# Designing a minibinder against a bacterial UPF0102 protein

The target, UPF0102 protein DRQ17_01990: MVHAPYTGGHSDLSPKYRDIGEKTAVDFLLKKGYKILEKNFRFGKLEVDIIALKNDTIVFVEVKRREKSDFGSPEEFVDARKQRRVMKVAKFYMSRNGLFDTHHVRFDVISITGEEILHIEGAYREH

The starting binder, 65 residues long: GIVKARLPVPNEGGEPPVTVDVEYDKDDDDDLAIEADATDVDTGKKYWALLWYENGTLKAQIAPQ

The two are predicted to dock like this:
């Protein structure tokens, strides 16, 4: 036997989360009233860290861990190519689930610096 | 330039795979994420397609339009 599967409660990190940053972001979003729809969602070769729901908005969230004293605009957390890729994932996710007629789309960033969390709602959008 | 390809798309959940015709720009600036329209060759149903190359082979994943 290579290893035993680990099964645990709500606070366990294995195997529900990729890393502690993802768990921190999920917990943060839940406390703000979001529902978590997907974690580490993949479509083809593309990936989005978290897909969440609040009210009538589907939110595609990228989680970034930063060193202390880093500063910058929200766009500096997700480069333009990644932004375009996330927007493509959003299109396919919304289409696959029939959500375009009933929900809006938003792209957020959660930046984690040590213990501090910065949630940037609407960090970028389609131009 | 624009090229055409016919390729299988694996289905999830035990459904049979679909075969689609796609038309895409081979010079797209993100070769891991080429968008295209796709048409099921058997039914004519339209899909959005995401295309990428994997070891020289064109792959696709689709979503309904």
């Amino acid at each position: 036997m290579v290893h035993a599967p680990y099964t645990g409660g709500h606070s366990d990190l294995s195997p529900k989360y990729r890393d502690i940053g993802e768990k921190t972001a999920v917990d943060f979003l839940l406390k703000k009233g979001y529902k978590i729809l997907e974690k580490n969602f993949r479509f083809g070769k593309l990936e989005v860290d978290i897909i969440a729901l609040k009210n009538d908005t589907i939110v595609f969230v990228e989680v970034k861990r930063r060193e202390k004293s880093d500063f910058g605009s929200p766009e500096e957390f997700v480069d333009a190519r990644k932004q375009r890729r996330v927007m493509k994932v959003a299109k396919f996710y919304m289409s696959r689930n029939g959500l375009f007629d009933t929900h809006h789309v938003r792209f957020d960033v959660i930046s984690i610096t040590g213990e501090e969390i910065l949630h940037i709602e609407g960090a970028y959008r389609e131009h | 330039g624009i090229v055409k390809a016919r390729l299988p798309v694996p289905n999830e959940g035990g459904e049979p795979p679909v075969t689609v015709d796609v038309e895409y720009d081979k010079d797209d600036d993100d070769d891991l994420a080429i968008e295209a329209d796709a048409t099921d060759v058997d039914t004519g149903k339209k899909y959005w397609a995401l295309l990428w190359y994997e070891n020289g082979t064109l792959k696709a994943q689709i979503a309904p339009q």

The site on the target combined a helical surface with a neighboring stretch of strand and loop running from F41 to L46. Its hydrophobic residues included F43, L46, V89 and F92, and its basic ones K45, R81, R84, R85, K88, K91 and R96. The binder faced it with three strands and nearby loops.

All structures, and all verdicts on whether a swap helped or hurt binding, came from computation rather than experiment. Each candidate was built on and compared with the best design so far, called the template.

## 1. D29N

The D29N candidate ranked level with the template and was not kept. The binder's D29, in a loop, only grazed target R81, and asparagine made no lasting contact. A charge so loosely engaged probably contributed little.

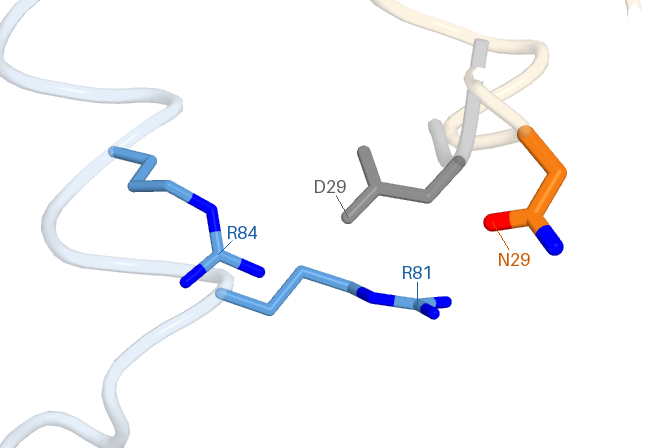
D29N beside target R81 and R84, with the old side chain in gray, the new one in orange and target residues in blue. Dashes in these pictures mark polar contacts in a single prediction; the text follows the consensus of the predictions, so the two can differ.

## 2. A49P and L50E

Together, A49P and L50E scored far below the template, and no reliable complex could be modelled. Binder L50, on strand 4, had rested against target F43, L46 and F92, an oily setting ill suited to glutamate. A49 had hardly reached the target, but proline lacks the backbone NH used in strand pairing. Either swap could have been responsible.

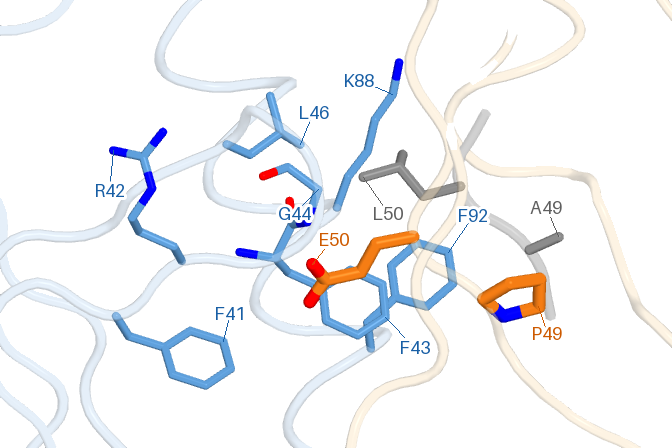
L50E and A49P laid onto the earlier design's pose, near target F43, L46 and F92.

## 3. L50F and Q61L

Combining L50F with Q61L was computed to be unfavorable. The binder settled into a different position, where F50 kept target F43 and F92 but traded L46 for K91 and S95. On binder strand 5, Q61 had touched target F43 and hydrogen-bonded to the G44 backbone. Leucine, whose side chain cannot form that bond, lay against F92 and R96 instead.

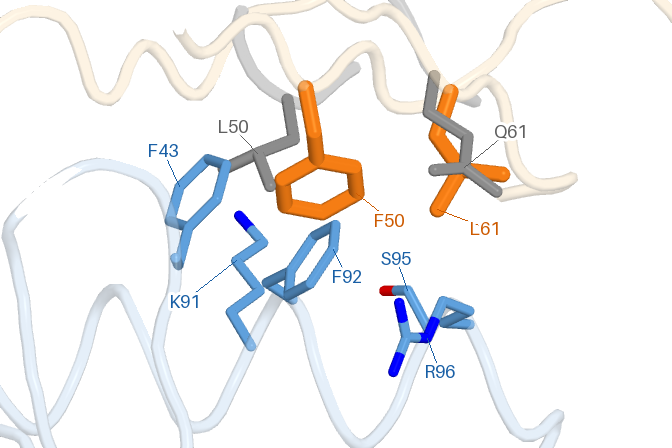
L50F and Q61L near target F43, F92 and R96, with the old binder laid onto the new pose.

## 4. A49L

A49L ranked worse than the template. Like alanine, leucine merely brushed target F92, so the added bulk bought no new packing. Elsewhere, binder A63 lost touch with target R96.

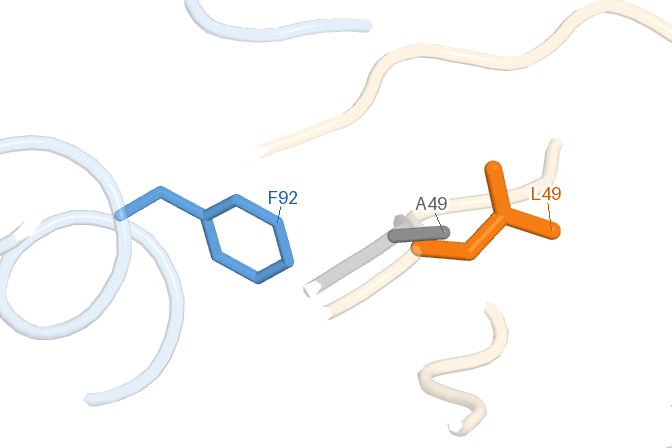
A49L beside target F92.

## 5. D30N and E35D

The pair D30N and E35D was predicted to impair binding. Neutralizing binder loop residue 30 removed its salt bridge to target R85. On strand 3, the shorter D35 still lay against target K88 and paired with K91, as E35 had. The lost bridge was the more visible cost, though neither swap was tested alone.

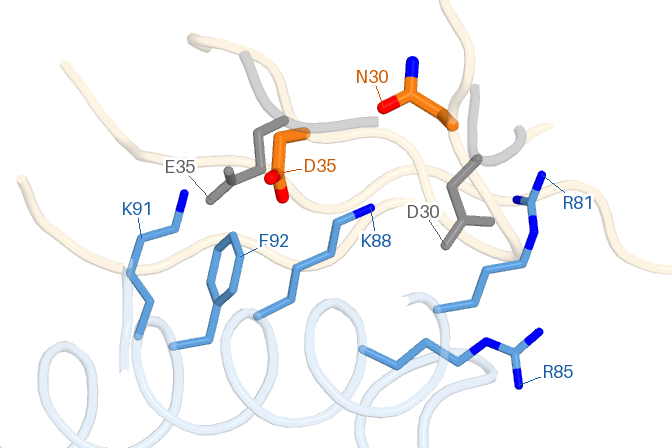
E35D and D30N with target R85, K88 and K91.

## 6. E54K and A60V

With E54K and A60V, the candidate ranked far worse and yielded no trustworthy binding arrangement. Binder E54 had formed a salt bridge with target K45, so lysine may have turned attraction into repulsion. Binder A60 had no regular target contact, but an effect of valine on strand 5 could not be excluded.

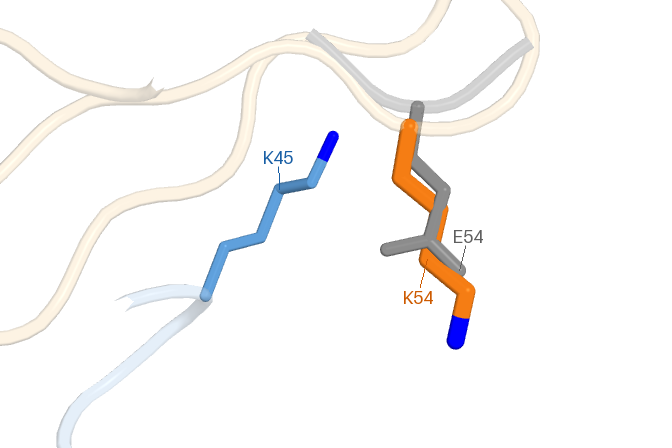
E54K beside target K45.

## 7. A49V

A49V scored below the template. Valine usually suits a strand, yet it too only skimmed target F92. Binder E35 moved its packing from target K88 to K91 and F92, and binder A63 again lost R96. Both larger hydrophobic residues at position 49 may have disturbed their neighbors while adding little themselves.

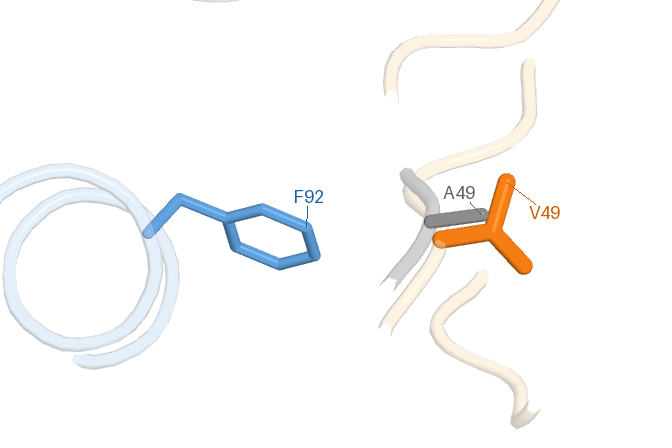
A49V beside target F92.

## 8. L32D and W48F

L32D with W48F was predicted to improve binding, and this candidate became the template. In the binder loop, L32 had only glancing contact with target K45, L46 and R85, whereas D32 settled against K45. An acid plausibly suited these basic surroundings better. On strand 4, the smaller F48 retained tryptophan's contacts with target K91 and F92 and added S95. The gain could not be assigned to either swap.

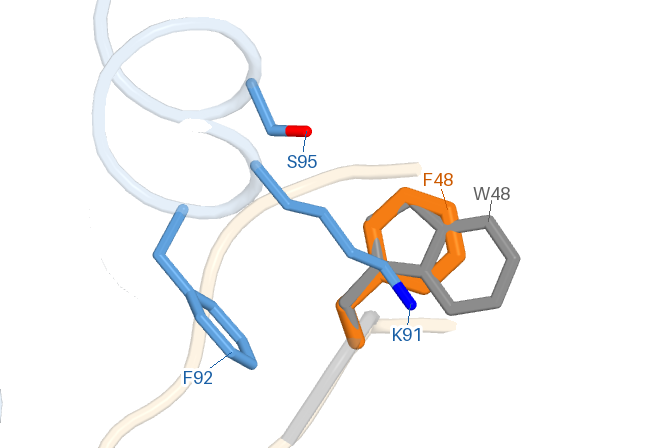
W48F with target K91, F92 and S95.

## 9. Q61R

Q61R ranked better and was carried forward. Arginine kept the contact with target F43, but gave up the hydrogen bond to G44 and brought its positive charge near target R96. These local changes did not explain the improvement. A new salt bridge farther away, from binder D30 to target K88, may have contributed.

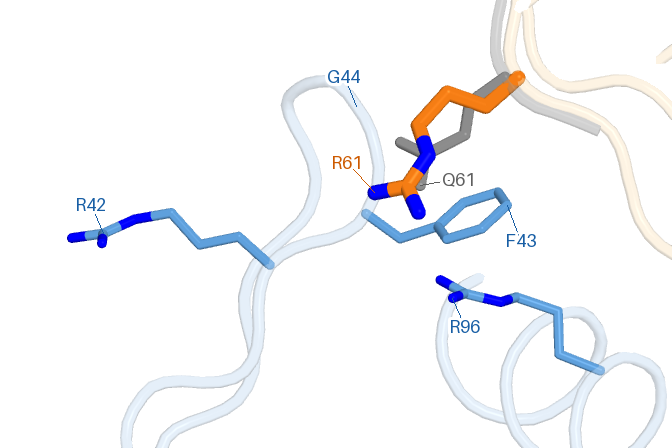
Q61R with target F43, G44 and R96.

## 10. L50F

This time alone, L50F scored below the template. The ring kept target F43 and F92 but again exchanged L46 for K91, and binder F48 lost its contact with F92. Phenylalanine probably fitted this space less well than leucine, at the expense of its neighbor's packing.

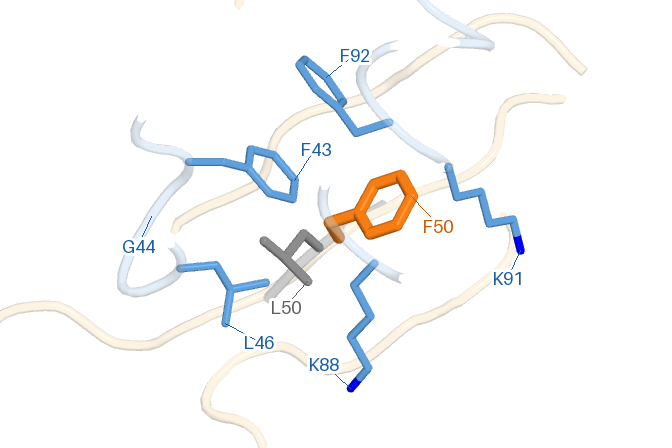
L50F among target F43, L46, K91 and F92.

## 11. A33M and W52F

The combination of A33M and W52F was computed to be favorable, giving a new template. Binder A33, in a loop, had touched target L46 and made a backbone hydrogen bond to K88. Methionine preserved both and extended to F43, R85 and V89, as a long, flexible, hydrophobic side chain can. On strand 4, F52 lay against target F43 and G44, where W52 had met G44 and K45.

Binder L50 also traded target L46 for K88 and V89, while binder R61 reached F92. Fuller hydrophobic packing was a likely reason for the gain, though the two swaps were not separated.

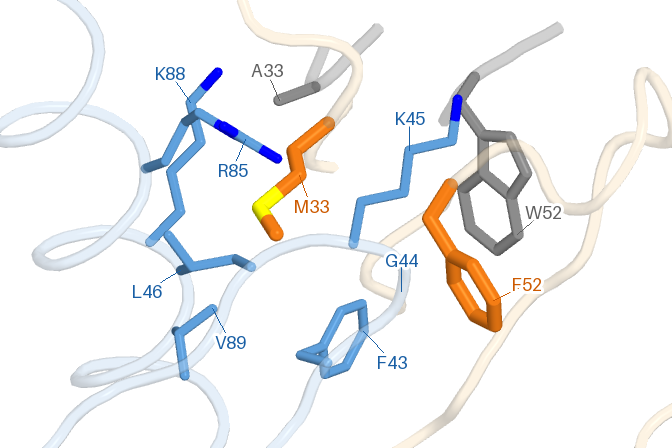
A33M and W52F with target F43, G44, L46, R85 and V89.

## 12. K26P and Y53R

K26P plus Y53R left predicted binding essentially unchanged, and the template stayed. Neither binder position, 26 in a loop or 53 on strand 4, engaged the target consistently before or after. Binder R61 gained a hydrogen bond to the backbone of target R42, without evident benefit.

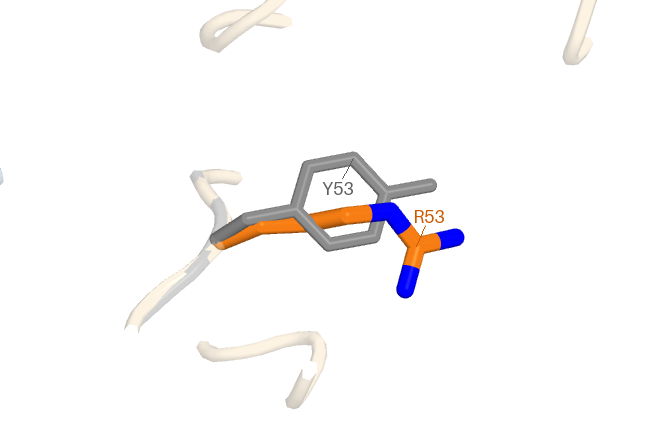
Y53R, with no target residue close enough to be drawn.

## 13. E12I and F52L

A candidate carrying E12I and F52L ranked worse. Binder loop residue E12 had both leaned on target R96 and formed a salt bridge with it, and isoleucine kept only the packing. Binder L52 still touched target F43 but no longer met G44, where a flat ring could lie close to the backbone. Either loss might have mattered.

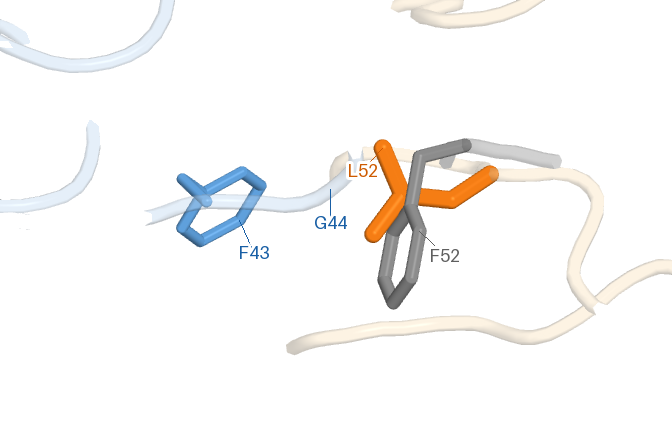
F52L with target F43 and G44.

## 14. D31P and M33V

D31P together with M33V was computed to be unfavorable. Binder D31 had made salt bridges to target R84 and K88, and had met R85 through packing and a backbone hydrogen bond. Proline kept none of this. The shorter V33 held the backbone bond to target K88 and touched R85 and K88, but no longer reached F43, L46 or V89. The loop thus lost both charged and hydrophobic contacts.

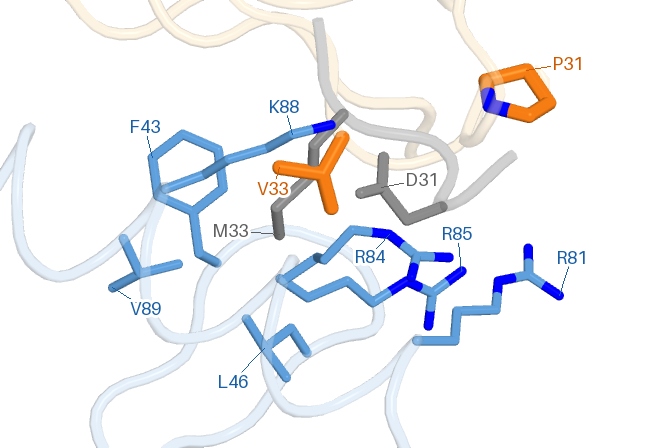
M33V and D31P with target F43, L46, R84, R85, K88 and V89.

## 15. E35D and F48Q

Swapping in E35D and F48Q was predicted to impair binding. Here binder D35 lost the salt bridge to target K91 and scarcely reached K88. The polar Q48 only brushed K91, abandoning the aromatic contact with target F92. Aspartate had kept the bridge in candidate 5, so its shorter reach may have mattered more without a ring at position 48.

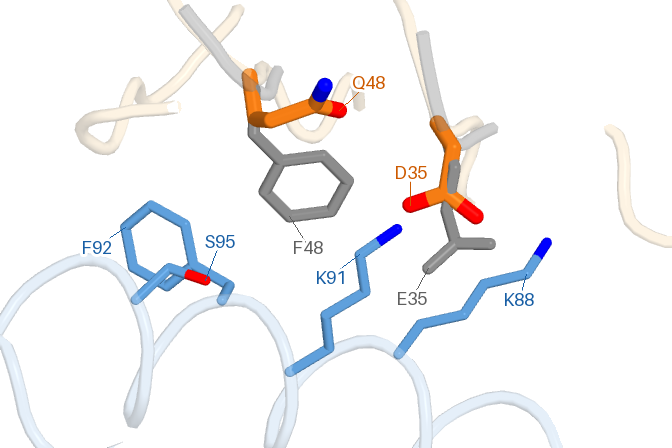
F48Q and E35D with target K88, K91 and F92.

## 16. E35L and L50S

The E35L and L50S candidate scored far below the template, and the binder was displaced. Its L35 lay against target K88, K91 and F92 but could not form a salt bridge. Of leucine's four partners on the target, F43, K88, V89 and F92, the small, polar S50 retained only F43. Binder E12, M33 and F48 also lost contacts, suggesting that the disruption spread across the interface.

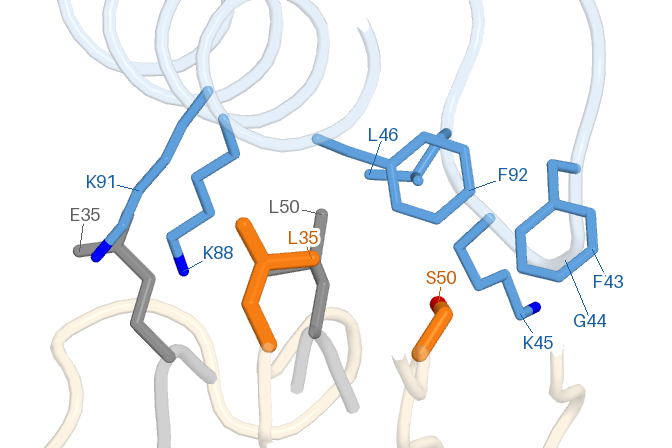
L50S and E35L with target F43, K88, K91 and F92.

## 17. E35T and A63L

E35T paired with A63L ranked far worse, with no dependable model of the complex. Threonine removed the binder charge that had paired with target K91. On binder strand 5, A63 had nestled against target F92, S95 and R96, where leucine may have been too bulky. Without a reliable structure, both explanations remained tentative.

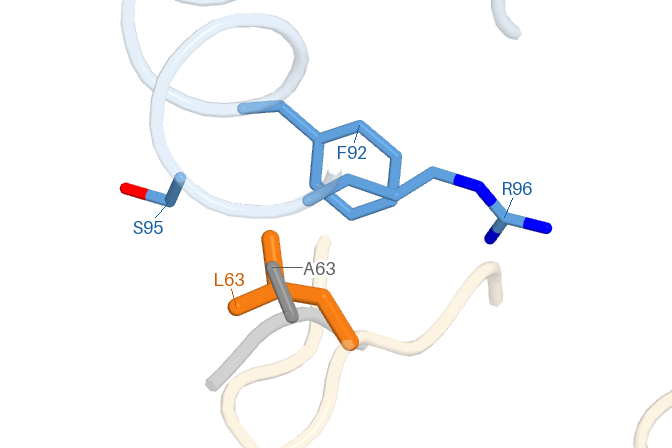
A63L with target F92, S95 and R96.

## The final design and what the predictions favor

Candidate 11 was the best overall. It carried L32D, A33M, W48F, W52F and Q61R, ranked far better than the starting binder, and had a confidently predicted interface.

Its sequence: GIVKARLPVPNEGGEPPVTVDVEYDKDDDDDDMIEADATDVDTGKKYFALLFYENGTLKARIAPQ

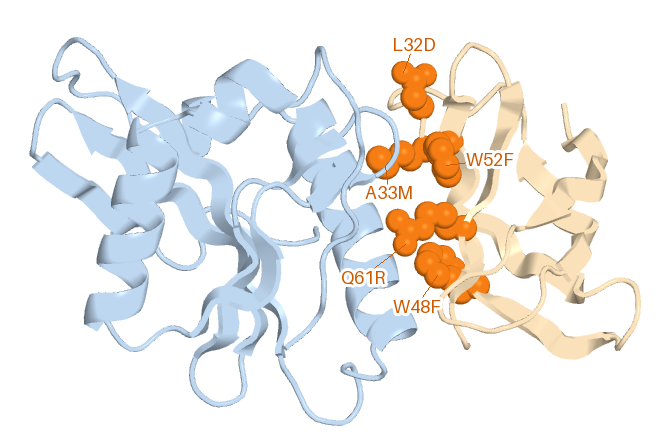
The whole final complex, with the target in pale blue, the binder in pale orange and side chains that differ from the start as orange spheres.

The predictions favor a closely fitted hydrophobic center over target F43, L46, V89 and F92. The binder supplied it with a long, flexible M33, an aliphatic L50, phenylalanines at 48 and 52, and a small A63. Arginine was preferred to glutamine at binder position 61, despite the nearby charge of target R96.

Around that center, the predictions favor acids facing the target's basic residues. In the final model, binder E12 paired with R96, D31 with R84 and K88, D32 with R81, and E35 with K91. Binder D30 and E54, which formed salt bridges in the starting design, also appear worth keeping.

The clearest things to avoid are phenylalanine at binder position 50 and leucine or valine at 49, each unfavorable on its own. Paired swaps also argue, less directly, against polar residues at 48 or 50, a shorter side chain at 33, proline at 31 or 49, bulk at 63, and removing or reversing the charge of an acid that holds a salt bridge.